Changes to a minibinder against a DUF35 domain-containing protein

Target, a DUF35 domain-containing protein, possibly a single domain of it: MSKASEIVRVTGIPFTAAYAWSVGIPMEKFIQALAKKKLLASKCPGCGYTYTPPRNRCGKCSARIEDKDMVELSGKGTLLSYTAAHVELDGAGNWKDLAGPKLIGAIQLEGADSTVFMPLDKVEEKALKAGMKVEVVWNDTTKGELADLKAFKPVKGN

Starting binder: GKYKKLMKIYFRILYDFMKEKGASKDELEYFSLIFLFYYSKAKKDDPTELEKFIKEAEDYVRQFQ

This is the structural model for those sequences.
Amino acid sequence: MSKASEIVRVTGIPFTAAYAWSVGIPMEKFIQALAKKKLLASKCPGCGYTYTPPRNRCGKCSARIEDKDMVELSGKGTLLSYTAAHVELDGAGNWKDLAGPKLIGAIQLEGADSTVFMPLDKVEEKALKAGMKVEVVWNDTTKGELADLKAFKPVKGN
Amino acid sequence: GKYKKLMKIYFRILYDFMKEKGASKDELEYFSLIFLFYYSKAKKDDPTELEKFIKEAEDYVRQFQ
């Protein structure tokens, strides 16, 4: 038995879950909106729970969430948690050690109920506090990629 | 260390599974960012963050069903 199989069994993550990747996955719409410097969320028509990045099925009430249920968010949010990462992943899933840390925040965007995870910028780790207000930072030029969203930074007056 | 080695294996299994099931480059990149958040958080500060990661990963993976 490989260590890979052993780890999966220990953590309890569903090993046998059957997946069907559907054309038009909500992440694609999220990325298309990022290219226009817009943040999309999906609002469940059944219970109102609002997800960003958007989803096509509600985790609360199992309702389908469709394109007509997409809403735009302001780009402001609240920093729920943060960490300093000393490794990064390349585009093939390989680990690279970093000389200096990169900050990652867990953020609740205004108008959304779910948590989004994004880089933080324009702030030192020692100045971060849970509860801080943050706002989106866009790259000047977009490429139709997740990285079009550059980071979040603290708003003035925190 | 032993923890980092085990988490690399765990990440590789999940990453390859998602890729086999047709996850896009952007979906894999976002999953990687979430994994790095919880990995870094659990290693430095609070091991219960791994439990949160497992729940978030399960929820994220379920949306591809």

All structures and binding outcomes here were predicted, and none was tested by experiment.

K to A at position 21 with Y to H at position 38: a large predicted regression from the starting design. In helix 1, K21 had rested against target W21 and made a backbone hydrogen bond with it, while Y38 in helix 2 had met target F117. The variant could not be placed reliably, and either loss of nonpolar surface could have been responsible.

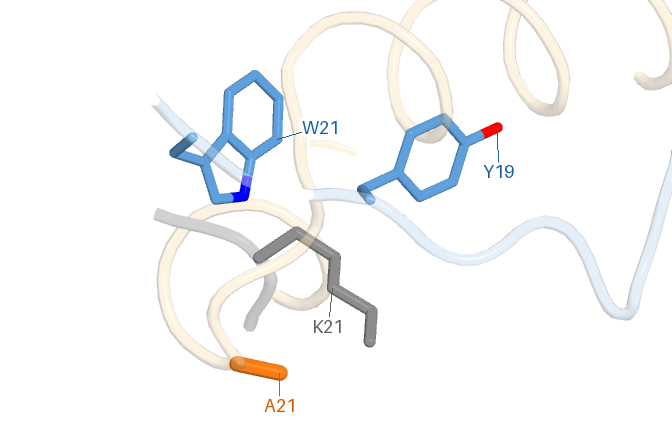
K to A at position 21 near target Y19 and W21, overlaid on the earlier pose, with the old side chain gray, the new one orange and target residues blue. These views use one predicted model apiece and draw its polar contacts as dashes; the discussion ignores those that don't recur across predictions.

The effect of F to P at position 64 on predicted binding was roughly neutral. Near the end of helix 3, F64 had touched target W21, whereas P64 met target R57. Binder V61 picked up W21, perhaps compensating. The starting design remained the running best.

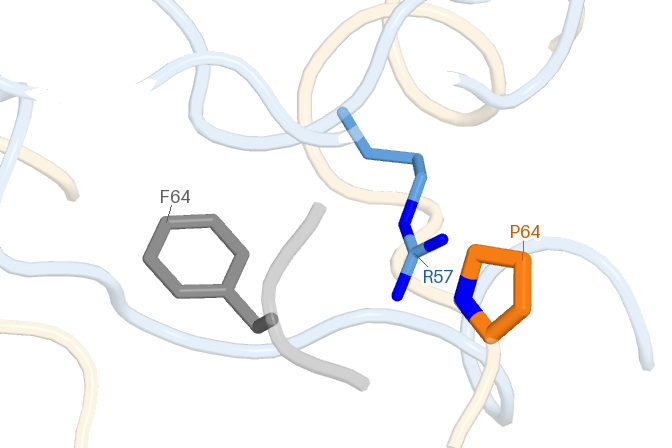
F to P at position 64 near target R57, with the old binder overlaid on the new pose.

The variant with I to F at position 9 and F to R at position 64 about maintained its predicted affinity and was not kept. Position 9 in helix 1 had no lasting target contact either way. The pose shifted and R64 found no steady partner, again suggesting that the ring at 64 was dispensable.

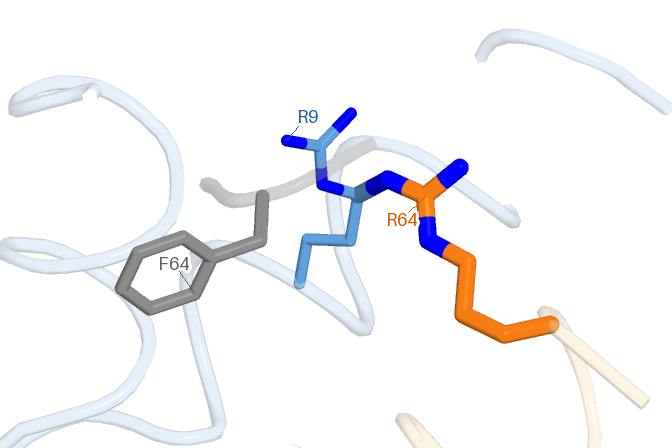
F to R at position 64 near target R9, with the old binder overlaid on the new pose.

With D to F at position 26, predicted affinity stayed about where it was. In helix 2, D26 had contacted target I31, E145 and L146 and hydrogen-bonded to the L146 backbone. F26 lay against target M27 and I31, apparently an even trade of a polar bond for nonpolar contact. The change was dropped.

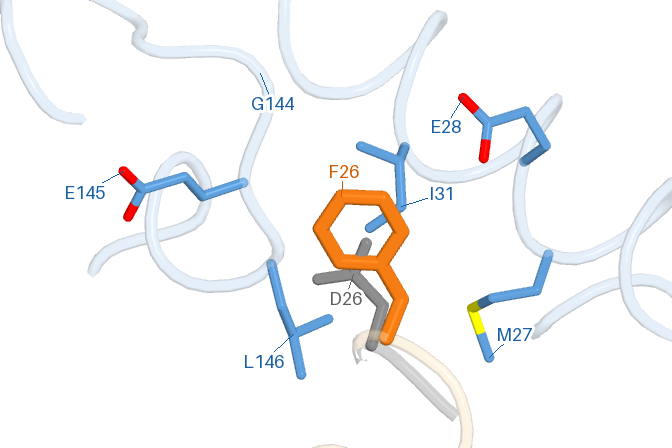
D to F at position 26, with target M27, I31, E145 and L146.

It seemed that S to M at position 32 was favorable to predicted binding, and this variant became the running best. Both side chains met target L89 from helix 2, but the longer one may have covered the leucine better. The pose also shifted: binder F35 reached L89 and E56 reached target F117, while binder K4 lost target W95 and its salt bridge to D97. The gain may therefore not have been purely local.

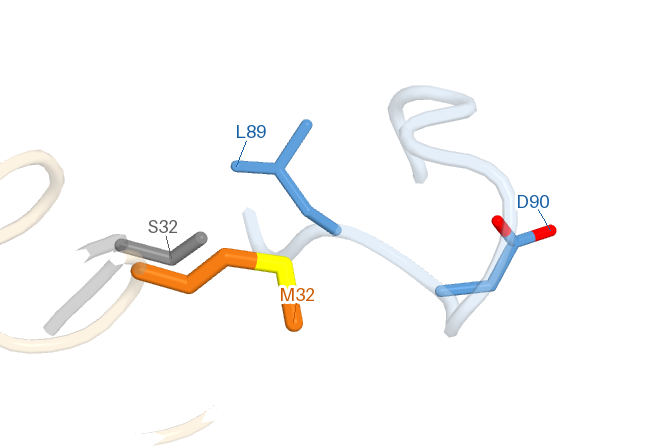
S to M at position 32, with target L89 and D90.

K to R at position 8 with E to A at position 27: a large predicted regression from the running best. K8 in helix 1 had lain against target W95, and E27 in helix 2 against target M27. No dependable pose emerged, so the contacts did not show which change mattered.

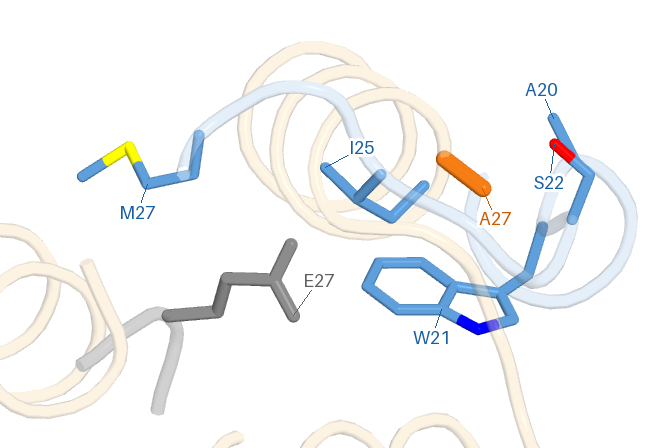
E to A at position 27 near target W21, I25 and M27, overlaid on the earlier pose.

The effect of F to L at position 11 with M to I at position 18 on predicted binding was strongly detrimental. These helix 1 residues had contacted target L89 and W21, respectively. Both replacements were hydrophobic, yet the binder's placement became uncertain, suggesting that shape mattered at one or both sites.

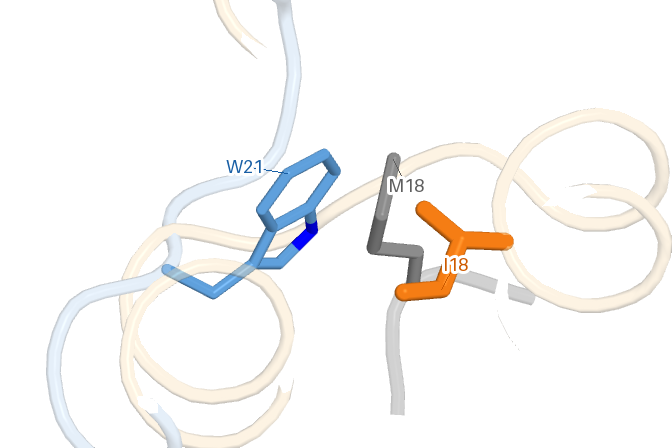
M to I at position 18 near target W21, overlaid on the earlier pose.

For the variant with F to D at position 11 and Y to L at position 30, predicted affinity decreased sharply. D11 gave up target L89 and only grazed G93. In helix 2, L30 kept target P53 and L146 but lost M27, M118 and the tyrosine's hydrogen bond to the F117 backbone, which a leucine side chain cannot make. The pose shifted, and binder R12 and Y15 lost hydrogen bonds to the backbone of target G93 and G91. Either aromatic loss could have contributed.

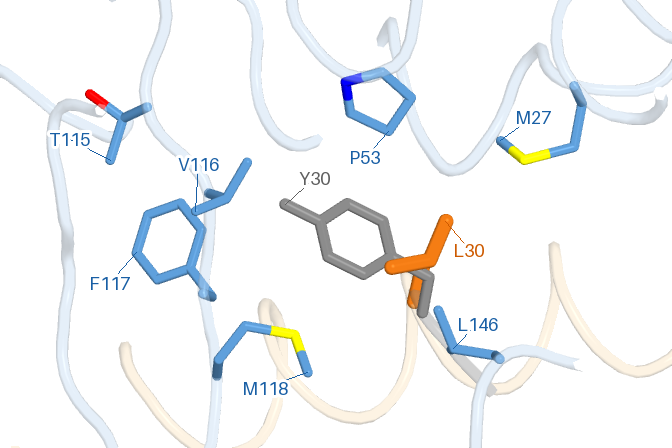
Y to L at position 30, with target M27, P53, F117, M118 and L146.

With F to M at position 37, predicted affinity fell steeply, and the complex could not be modelled with confidence. From helix 2, F37 had sat against target strand residues S81, Y82, T83, I104, G105, A106 and F117. This lone change suggested that a flexible hydrophobic chain could not replace a broad, flat ring there.

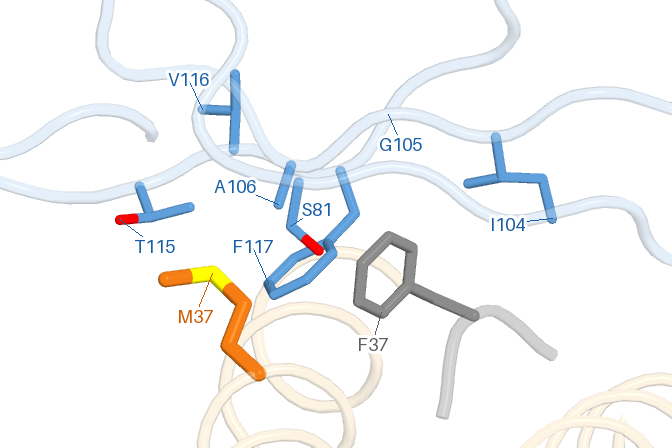
F to M at position 37 near target S81, I104, A106 and F117, overlaid on the earlier pose.

It seemed that Y to D at position 30 with F to S at position 37 was highly unfavorable to predicted binding. Small polar groups replaced the rings that had covered the target patches around M118 and I104. No reliable pose remained, plausibly because so much nonpolar contact had gone.

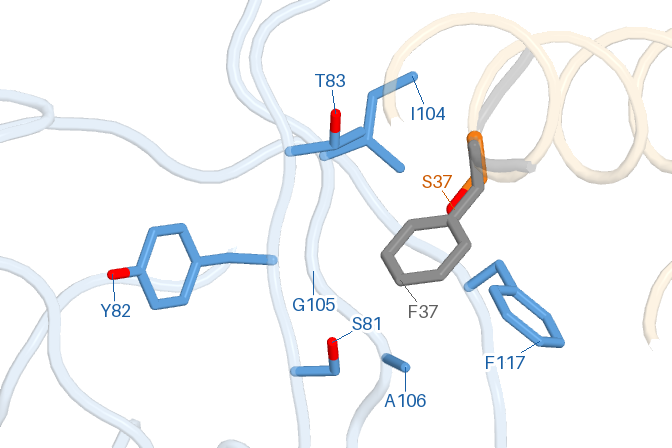
F to S at position 37 near target T83, I104 and F117, overlaid on the earlier pose.

K to E at position 2 with F to I at position 37: a large predicted regression from the running best, with the placement unresolved. K2 in helix 1 had made no steady target contact. That left position 37 the likelier cause, as branched isoleucine may have fitted the ring's site poorly.

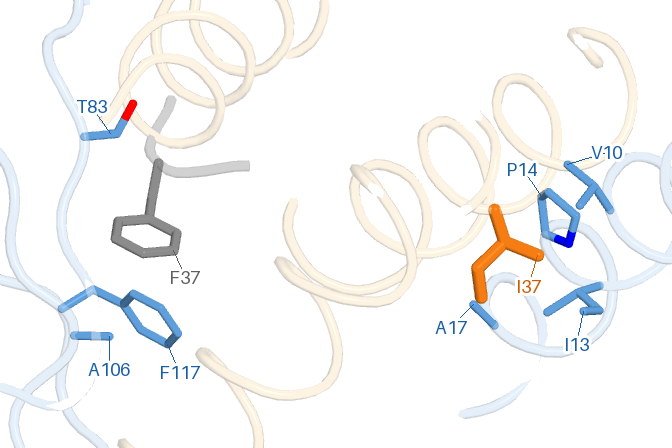
F to I at position 37 near target T83, A106 and F117, overlaid on the earlier pose.

The effect of E to A at position 27 with T to K at position 48 on predicted binding was favorable, and both were carried forward. A27 only brushed target M27, and position 48 in helix 3 had no steady contact before or after. Elsewhere, binder D59 gained a salt bridge to target R55 and L36 reached target I104, while Y15 lost its hydrogen bond to target G91. The changed residues' own contacts did not explain the gain. Since A27 was tolerated here, K to R at position 8 became the likelier cause of that earlier regression.

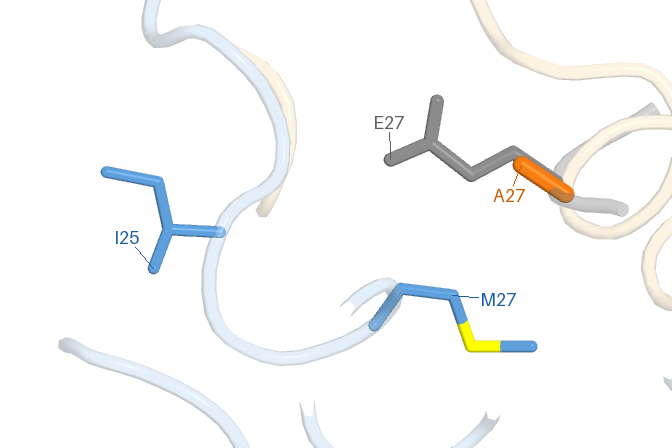
E to A at position 27, with target I25 and M27.

The variant with Y to D at position 10 and M to E at position 32 about maintained its predicted affinity and was not adopted. Y10 in helix 1 had touched target I7 and F15, while D10 had no steady partner. In a shifted pose, E32 still met target L89, hinting that length mattered more than hydrophobicity there.

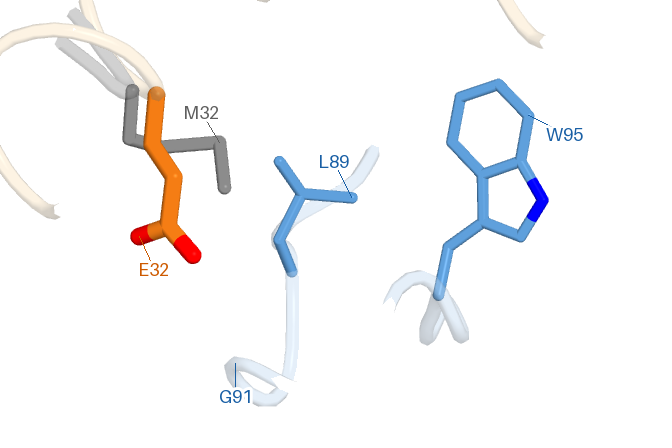
M to E at position 32, with target L89, G91 and W95.

With F to E at position 37, predicted affinity fell far below that of the running best, and no trustworthy pose was found. Glutamate lacked the ring and would have put a charge against target I104, A106 and F117, probably at a high cost in lost hydration.

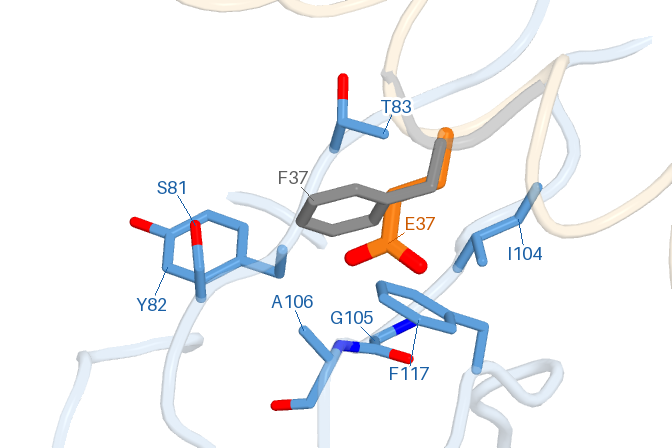
F to E at position 37 near target I104, A106 and F117, overlaid on the earlier pose.

It seemed that F to A at position 35 with E to I at position 49 was favorable to predicted binding, giving a new running best. F35 in helix 2 had leaned on target W95, whereas A35 only skimmed L89 and W95. Position 49 in helix 3 made no steady contact either way. The pose shifted, binder F11 reached target G93, and R12 gained hydrogen bonds to target N94 and the A92 backbone. Removing bulk may have let helix 1 settle against this stretch, but neither change was tried alone.

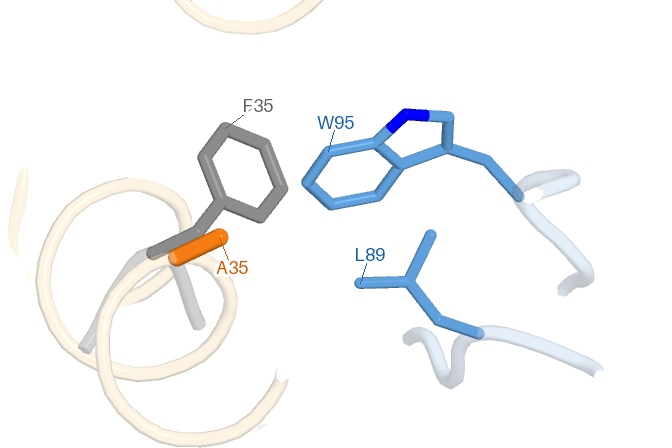
F to A at position 35, with target L89 and W95.

F to Y at position 11 with Y to K at position 60: a large predicted regression from the running best. F11 had contacted target L89, G93 and W95, but Y11 kept only W95. In helix 3, K60 lost the tyrosine's contact with target M27. The pose shifted, and binder R12 lost its hydrogen bond to the target G93 backbone. The added hydroxyl, the lost ring or both may have been responsible.

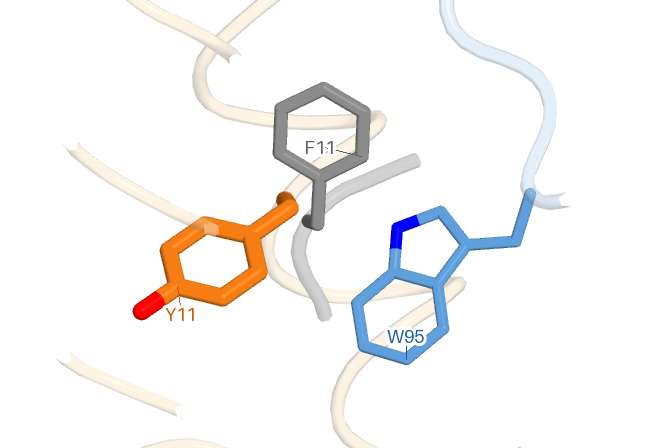
F to Y at position 11 near target W95, with the old binder overlaid on the new pose.

The best design overall carried E to A at position 27, S to M at 32, F to A at 35, T to K at 48 and E to I at 49. Its modelled interface was confident, and its predicted binding was far better than at the start.

Final binder: GKYKKLMKIYFRILYDFMKEKGASKDALEYFMLIALFYYSKAKKDDPKILEKFIKEAEDYVRQFQ

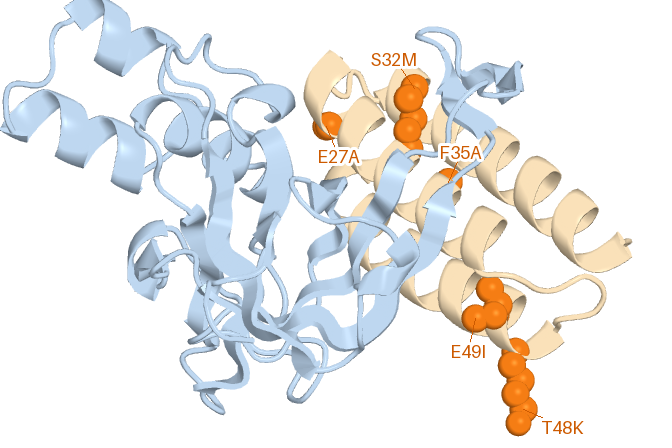
The final complex, with the target pale blue, the binder pale orange and the side chains that differ from the start as orange spheres.

The predictions favored an interface built on helix 2. The clearest preference was for phenylalanine at binder position 37, against the target strands around T83, I104 and F117. Tyrosine at 30, hydrogen-bonded to the target F117 backbone, and phenylalanine at 11, against target L89, G93 and W95, also appeared important, although both were changed only in pairs. Around these, the best model used binder L33, I34, L36, Y38 and Y39 for nonpolar contact, R12, Y15 and K41 for backbone hydrogen bonds, and D59 for a salt bridge to target R55.

The predictions also favored a long side chain at binder position 32 beside target L89, and accommodated alanine at 27 and 35. Positions 9, 10, 26 and 64 tolerated the changes tried. They argued against aliphatic, polar or charged replacements for F37 and, less certainly, against altering F11, Y30 or K8, even conservatively.